Biochemist: The target is an endonuclease from Alphaproteobacteria.

Its sequence: MMFRLLAIPAVALASMLSGTTPATAQSGTVTRHANTPPGLILQGVTVRSGATMLYLSGQLASPLDPASKTPAAQLTIADYGDTKTQTVSILNKIKGILAARGFAMGDIIKMTVFVAGDPKLNGKMDFAGMNDGFKQFFGTTENPNTVARSTVQVAALAGPAFLVEIEVTAAK

The starting nanobody, numbered sequentially: QLQLVESGGGLVQAGGSLRLSCTASGSARQMGWFRQGPGKEREFVAVIFLWNGNKYYVDSVKGRFTISRDNAKNTLYLQMNSLKSEDTAVYYCAAVGKDSEEYGYWGKGTRVTVSS

Predicted structure:
């Protein structure tokens, strides 16, 4: 009967919860941890087993004029633009590299930004310019995600015209 | 230098309301309200991202407090409704400058006392 007992119920209710666990675990391979209070960048990211990882080499800006015949060794900061402009150039390149491998900007979990001092700022890095470029790609309608990030000033990049180099890791 | 000046604190009965204001002398990337109650650590209350308008609250004030900004007046507000005795604190306006990731600019604070 009625018995039923079935009763069972208490046990069944507990058992029925098992049906949601697998899907949750698979959908949760990447967990983003905000700061308290939340900020422009994450406190960290947990990546669980089973995620597909993509590690990119550091990227540098492209010249503003892609048709320039000037040898690369003779290009100057003006040929690449300021820190903001170079950041945007780099992040557009990263977007294309990710897309070729089936990843989106929203899959980036970790970023390292190397910034050279800007002569126009007496050799100080243009941190605000870098962030103004960054904000065009993260925390937007198109990409609501942000990343765990380090930003450091370096003595030099692989040429005097470069103000920014960005290295990313993606996971999904 | 970014200067921040709070106003609007005072004594209020539990269940009452107050509106805090913070006038800023320059631009920032994000702004917020922090508070420090008697014998407690300073905690965030509410923050707003100035580039996209996104707002965040500590759980204990959600639904009761509203952060907002008047860009024309360069003024940050905190509307505090349904006040409780545990909201008693010195409230600080704070900002993250464009050259930083940290809250480096702080007002002197405005005292809010909620009597039961």
């Amino acid at each position: 009967m009625m018995f039923r007992l079935l009763a069972i119920p208490a046990v069944a209710l507990a058992s029925m919860l098992s049906g949601t666990t697998p899907a949750t675990a698979q959908s949760g391979t990447v967990t983003r941890h905000a700061n308290t209070p939340p900020g422009l960048i994450l406190q960290g990211v947990t990546v669980r087993s089973g995620a597909t990882m993509l590690y990119l080499s550091g990227q540098l800006a492209s010249p503003l004029d892609p048709a320039s015949k000037t040898p690369a060794a003779q290009l100057t900061i003006a040929d690449y633009g300021d820190t903001k402009t170079q950041t945007v150039s780099i992040l557009n390149k990263i977007k294309g590299i990710l897309a070729a491998r089936g990843f989106a900007m929203g899959d980036i979990i970790k970023m390292t930004v190397f910034v050279a001092g800007d002569p126009k700022l007496n050799g100080k890095m243009d941190f605000a310019g870098m962030n103004d470029g960054f904000k065009q790609f993260f925390g937007t309608t198109e990409n609501p995600n942000t990343v765990a990030r380090s930003t450091v000033q370096v003595a030099a990049l692989a040429g005097p015209a470069f103000l920014v180099e960005i290295e990313v890791t993606a996971a999904k | 230098q970014l200067q921040l000046v709070e106003s609007g604190g005072g004594l209020v009965q539990a269940g009452g309301s107050l509106r805090l204001s913070c006038t800023a002398s320059g631009s920032a990337r994000q702004m917020g309200w922090f508070r420090q109650g008697p014998g407690k650590e300073r905690e965030f209350v509410a923050v707003i991202f100035l580039w996209n308008g996104n707002k965040y609250y500590v759980d204990s004030v959600k639904g009761r407090f509203t952060i907002s900004r008047d860009n024309a007046k360069n003024t940050l507000y905190l509307q505090m409704n349904s006040l409780k005795s545990e909201d008693t604190a010195v409230y600080y306006c704070a900002a993250v400058g464009k050259d930083s990731e940290e809250y480096g600019y702080w007002g002197k604070g405005t005292r809010v006392t909620v009597s039961s």

Structural biologist: All structures and outcomes here are computed, so they are plausible predictions that no measurement has verified.

Biochemist: What comes of giving the binder methionine in place of Trp51 and phenylalanine in place of Ser100?

Structural biologist: A large predicted loss. Trp51, in CDR2, rests against the target's Leu40 and Lys135, while Ser100, in CDR3, only grazes the target's Phe127. The mutant cannot be placed reliably. Losing the broad indole ring may be responsible, but the two mutations cannot be separated, and the starting design remains our baseline.

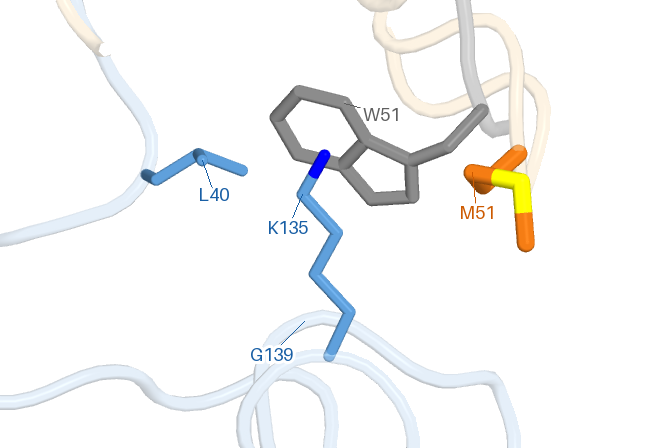
Methionine in place of Trp51 near target Leu40, Lys135 and Gly139, with the old side chain gray, the new one orange and the target's residues blue. Throughout, dashed lines are the polar contacts of just the one model drawn; some don't hold up in repeat predictions, and the text doesn't count them.

Biochemist: What about leucine in place of both Phe49 and Asn52, with tryptophan in place of Tyr56?

Structural biologist: That step is computed to be strongly unfavorable. These residues, in and beside CDR2, hold one target loop: Phe49 lies against its Pro38 and Gly39, Tyr56 meets Pro38, and Asn52 hydrogen-bonds to the Gly39 backbone. A leucine side chain cannot make that bond, though with no dependable model of the new complex, the cause is uncertain.

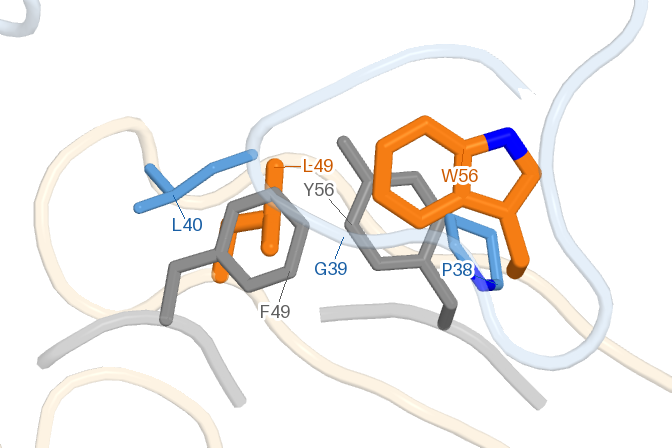
Tryptophan in place of Tyr56 and leucine in place of Phe49, near target Pro38, Gly39 and Leu40.

Biochemist: And leucine in place of Glu101, in CDR3?

Structural biologist: This is a predicted gain and becomes the baseline. Glutamate touches the target's Phe127 and forms a salt bridge with its Arg149. Leucine gives up the bridge but nestles among target Leu40, Ile41 and Phe127, suggesting that this greasy patch rewards hydrocarbon more than a charge pair. Elsewhere, binder Arg29 reaches target Asn131, and binder Asp99 hydrogen-bonds to the backbone of target Ala128.

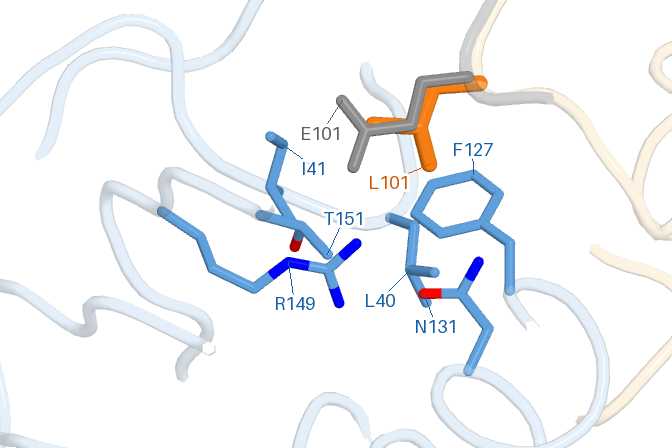
Leucine in place of Glu101, near target Leu40, Ile41, Phe127 and Arg149.

Biochemist: How does it fare with tyrosine in place of Trp51 and isoleucine in place of Lys55?

Structural biologist: The pair is computed to be unfavorable and is dropped. Tyrosine meets the target's Leu40 and Lys135 just as tryptophan does, and neither side chain at binder position 55 has a lasting contact with the target. The contacts don't explain this loss.

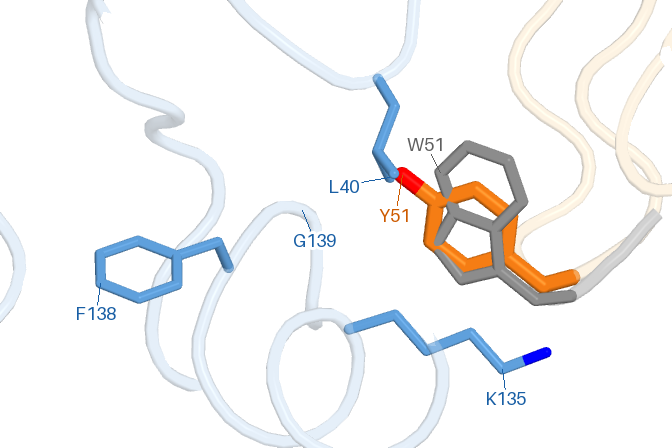
Tyrosine in place of Trp51, near target Leu40, Lys135, Phe138 and Gly139.

Biochemist: Suppose tyrosine in place of Trp51 comes with glutamate in place of Arg29 and serine in place of Lys98.

Structural biologist: That combination is computed to be favorable, and all three enter the baseline. In CDR1, Glu29 trades arginine's contacts with target Leu40 and Asn131 for a salt bridge to target Lys135, despite the like charge of nearby target Asp132. Tyr51 keeps the ring's packing and adds a hydrogen bond to the backbone of target Phe138. Ser98, like the lysine, only skims the surface.

Binder Phe49 also gains target Leu40, while binder Gln30 and Asp99 lose their hydrogen bonds to the target backbone. Less positive charge around Lys135 may help, but no single mutation can take the credit.

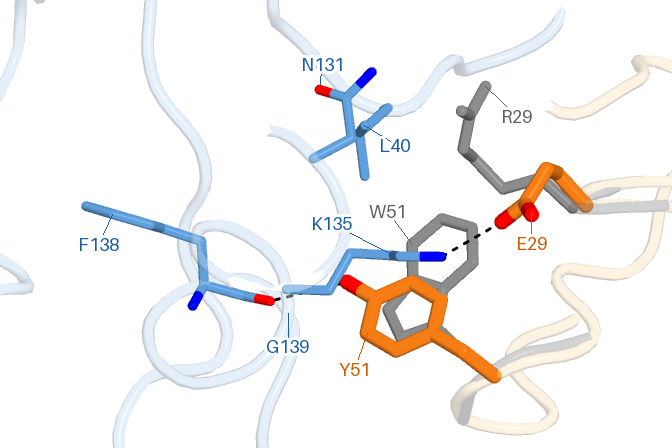
Tyrosine in place of Trp51 and glutamate in place of Arg29, near target Leu40, Asn131, Lys135 and Phe138.

Biochemist: What does isoleucine in place of Lys55 do alone?

Structural biologist: It is computed to be neutral, so lysine stays. Neither residue engages the target steadily. This hints that the earlier loss with Ile55 and Tyr51 owes more to the tyrosine, whose value may depend on its neighbors.

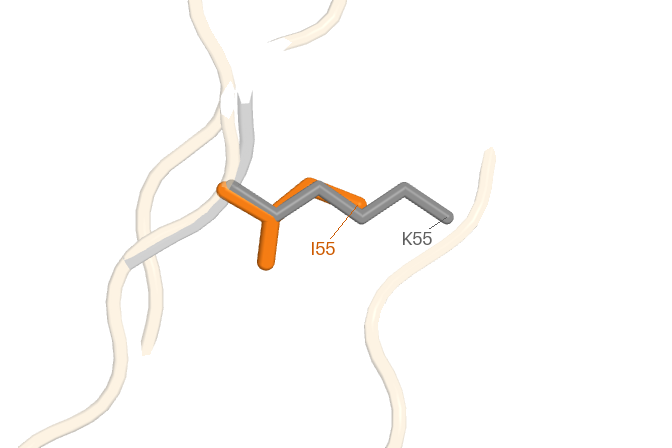
Isoleucine in place of Lys55, with no target residue close enough to be drawn.

Biochemist: And glutamine in place of Leu101?

Structural biologist: A predicted loss. Glutamine still reaches the target's Phe127 but lets go of its Leu40 and Ile41, and binder Phe49 loses Leu40 too. Since both glutamate and uncharged glutamine trail leucine, the advantage probably lies in nonpolar packing and goes beyond removing a charge.

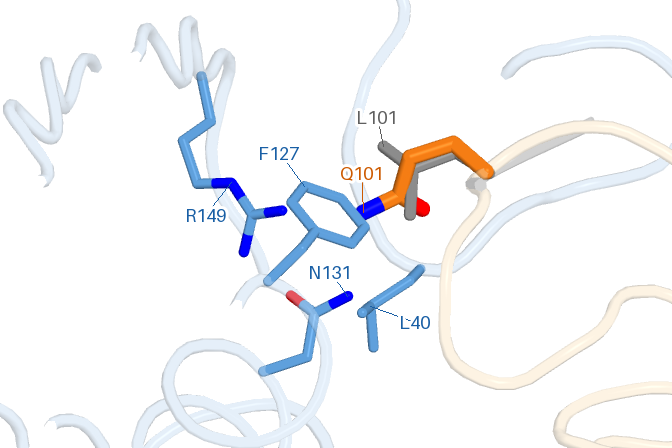
Glutamine in place of Leu101 near target Leu40, Phe127, Asn131 and Arg149, with the old binder laid onto the new pose.

Biochemist: What about leucine in place of both Glu29 and Phe49, plus tryptophan in place of Tyr51?

Structural biologist: This step is computed to be unfavorable. Leu29 lies against the target's Lys135 but cannot pair with its charge, and Leu49 only brushes the target's Pro38 and Gly39. Trp51 hydrogen-bonds to the target backbone at Phe138 and Gly139, and binder Gln30 and Ser98 gain hydrogen bonds as well. Apparently these additions do not offset what is given up, including the salt bridge.

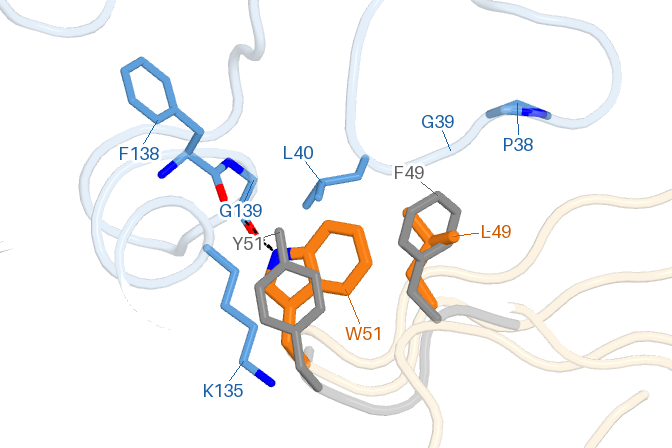
Tryptophan in place of Tyr51 and leucine in place of Phe49, near target Pro38, Gly39, Lys135 and Phe138.

Biochemist: Take tryptophan in place of Tyr51, glutamine in place of Leu101 and asparagine in place of Gly104.

Structural biologist: The predicted loss is large. Trp51 keeps its packing but here lacks the bond to target Phe138, and Gln101 again abandons target Leu40 and Ile41. Binder Phe49 also slips off Leu40, although Gln30 gains a bond to that residue's backbone. Position 104 has no steady target contact either way. Glutamine is costly alone, and the other mutations seem to add to the damage.

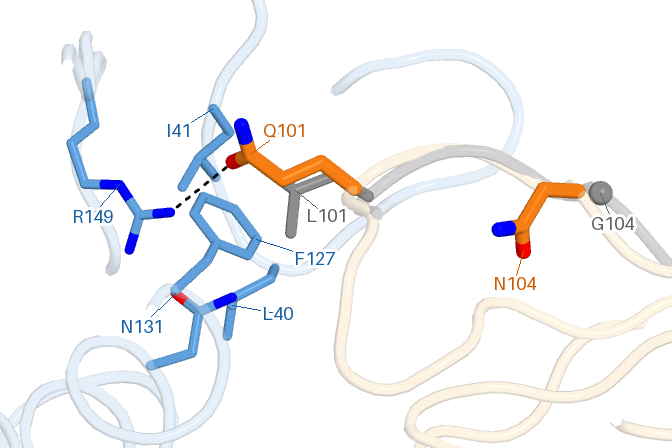
Glutamine in place of Leu101 and asparagine in place of Gly104, near target Leu40, Ile41 and Phe127.

Biochemist: What if the only mutation is asparagine in place of Tyr51?

Structural biologist: It is computed to be strongly unfavorable. Tyrosine spans the target's Leu40 and Lys135 and bonds to its Phe138 backbone, whereas the short asparagine scarcely reaches Lys135. Binder Phe49 loses Leu40 as well. The site seems to need a large ring, which offers both reach and a flat packing surface.

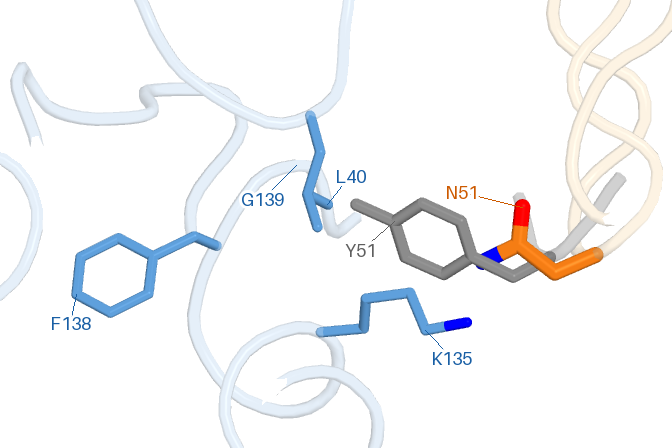
Asparagine in place of Tyr51, near target Leu40, Lys135, Phe138 and Gly139.

Biochemist: And leucine in place of Asp99, in CDR3?

Structural biologist: No appreciable change is predicted, and aspartate stays. Both side chains merely graze the target's Phe127. Unlike position 101, this one appears too peripheral for a hydrophobic residue to pay off.

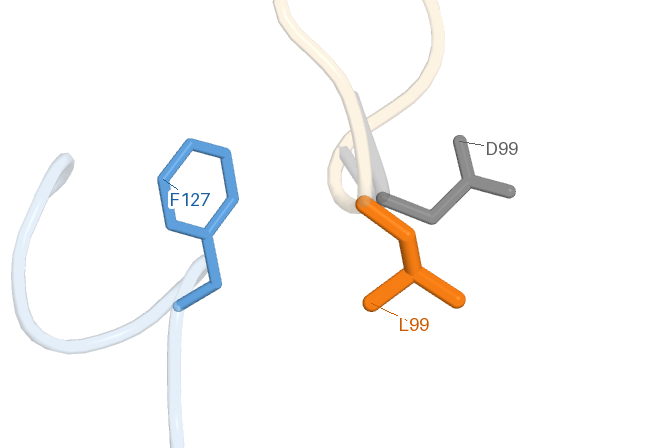
Leucine in place of Asp99, near target Phe127.

Biochemist: How about leucine in place of Phe49 with lysine in place of Tyr51?

Structural biologist: That brings a large predicted loss. Leu49 retains only a faint touch on target Pro38. Lys51 hydrogen-bonds to the backbone of target Lys135 but forfeits tyrosine's packing and its bond to target Phe138. Binder Gln30 regains its bond to the Pro38 backbone. The result fits a need for a ring at 51, though it doesn't isolate that mutation.

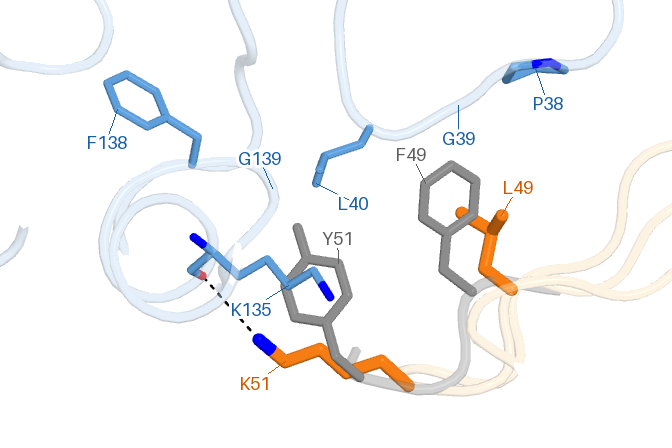
Lysine in place of Tyr51 and leucine in place of Phe49, near target Pro38, Leu40, Lys135 and Phe138.

Biochemist: And leucine in place of Phe49 with tryptophan in place of Tyr56?

Structural biologist: Together they are computed to be favorable, and both join the baseline. Leu49 makes only glancing contact with target Gly39 and Leu40, while Trp56 lies against target Pro38 as tyrosine does. That proline also gains packing from binder Phe44 and a backbone hydrogen bond from binder Gln30.

Proline stacks well on aromatic faces, so the broader indole may suit it, and the smaller leucine may let the loop settle. The earlier loss with this pair also involves leucine in place of Asn52, which suggests that the asparagine matters, although the baseline differs too.

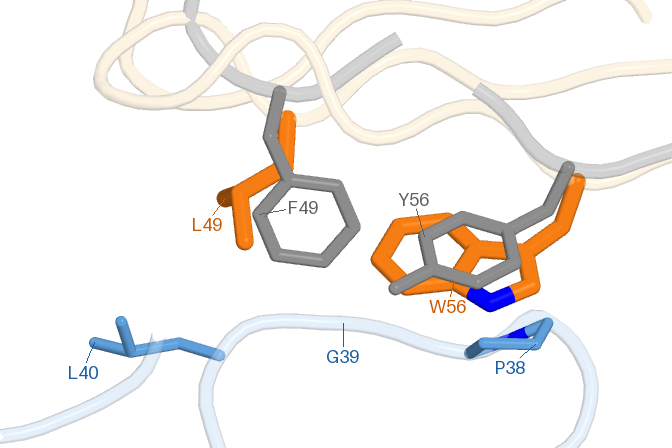
Leucine in place of Phe49 and tryptophan in place of Tyr56, near target Pro38, Gly39 and Leu40.

Biochemist: What follows from phenylalanine in place of Val47 and arginine in place of both Ser98 and Asp99?

Structural biologist: A large predicted loss. Arg98 forms a salt bridge with the target's Asp132 but sits near its Lys135, and Arg99 approaches its Lys124. In the framework, Phe47 meets target Pro38 and Gly39 where valine meets Pro37, and binder Phe44 loses target Thr36. Charge repulsion, crowding of the loop or both could be responsible.

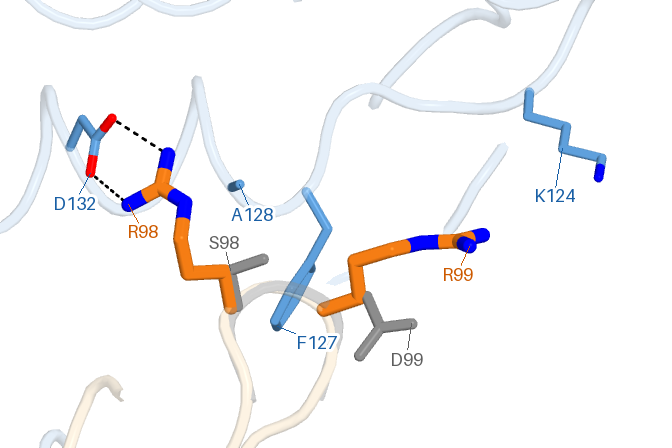
Arginine in place of both Ser98 and Asp99, near target Lys124, Phe127, Ala128 and Asp132.

Biochemist: What about glutamine in place of Tyr51 and glycine in place of Tyr103?

Structural biologist: This step is computed to be highly unfavorable, and no trustworthy arrangement of the complex emerges. It removes one ring from the target's Leu40, Lys135 and Gly139, and another from its Pro37. The other results at position 51 make that mutation a suspect, though glycine could also loosen CDR3.

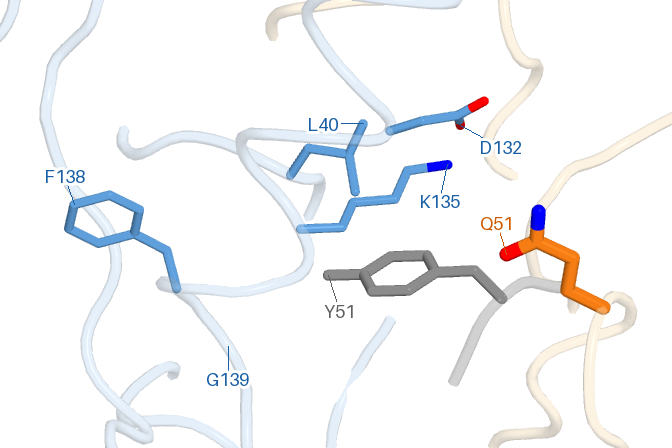
Glutamine in place of Tyr51, near target Leu40, Lys135, Phe138 and Gly139.

Biochemist: Consider tryptophan in place of Tyr51, tyrosine in place of Trp56 and aspartate in place of Ser98.

Structural biologist: They give a predicted loss. Trp51 keeps target Leu40 and Lys135 but loses Gly139 and the bond to Phe138. Tyr56 still meets target Pro38, yet binder Gln30 and Phe44 release that proline. Asp98 settles against target Ala128. A looser hold on the two target loops is a plausible cause, with no single mutation to blame.

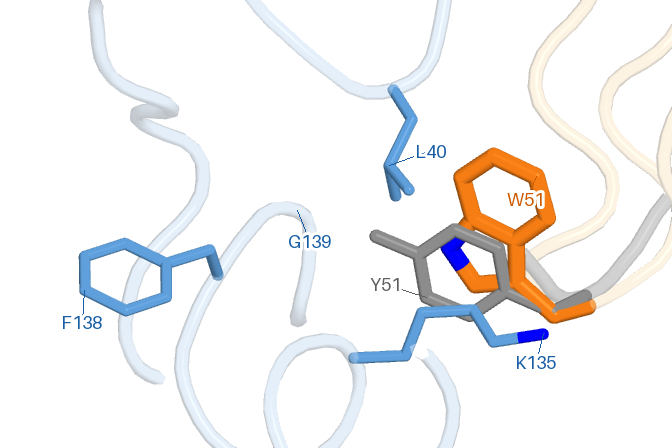
Tryptophan in place of Tyr51, near target Leu40, Lys135, Phe138 and Gly139.

Biochemist: And methionine in place of Tyr103?

Structural biologist: The prediction is essentially unchanged, so tyrosine stays. Its ring lies against target Pro37, whereas methionine finds no stable contact. That packing seems dispensable, perhaps because binder Phe34, Phe44 and Val47 already surround the proline.

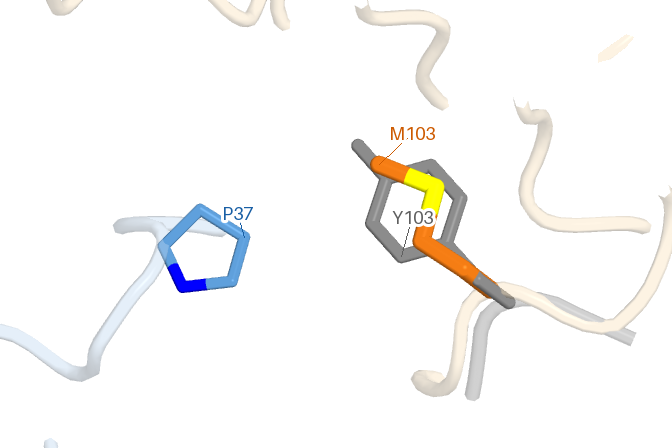
Methionine in place of Tyr103, near target Pro37.

Biochemist: Which design is best overall?

Structural biologist: The one carrying Glu29, Leu49, Tyr51, Trp56, Ser98 and Leu101, a large predicted gain over the start with a confidently modelled interface.

Its sequence: QLQLVESGGGLVQAGGSLRLSCTASGSAEQMGWFRQGPGKEREFVAVILLYNGNKWYVDSVKGRFTISRDNAKNTLYLQMNSLKSEDTAVYYCAAVGSDSLEYGYWGKGTRVTVSS

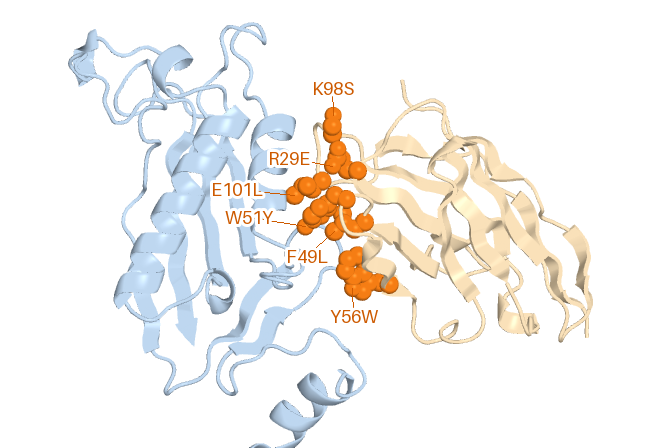
The whole final complex, with the target pale blue, the binder pale orange and the side chains that differ from the start as orange spheres.

Biochemist: So what does this target want from a binder?

Structural biologist: The predictions most clearly favor a nonpolar side chain such as leucine at 101, against the target's Leu40, Ile41 and Phe127, and a large aromatic at 51, against its Leu40 and Lys135. Tyrosine there also bonds to the target's Phe138 backbone, though its edge over tryptophan is never isolated.

They also favor enclosing the target's Pro37 and Pro38 with binder Phe34, Phe44, Val47 and Trp56, while Gln30 and Asn52 hydrogen-bond to the target backbone. Trp56 is supported only together with Leu49, and Glu29, which pairs with target Lys135, only together with Tyr51 and Ser98.

Binder positions 55, 99 and 103 tolerate the single mutations tried. The predictions argue against polar residues at 101 and nonaromatic ones at 51 and, less certainly, against losing Asn52 or combining bulk at 47 with arginines at 98 and 99, near the target's lysines.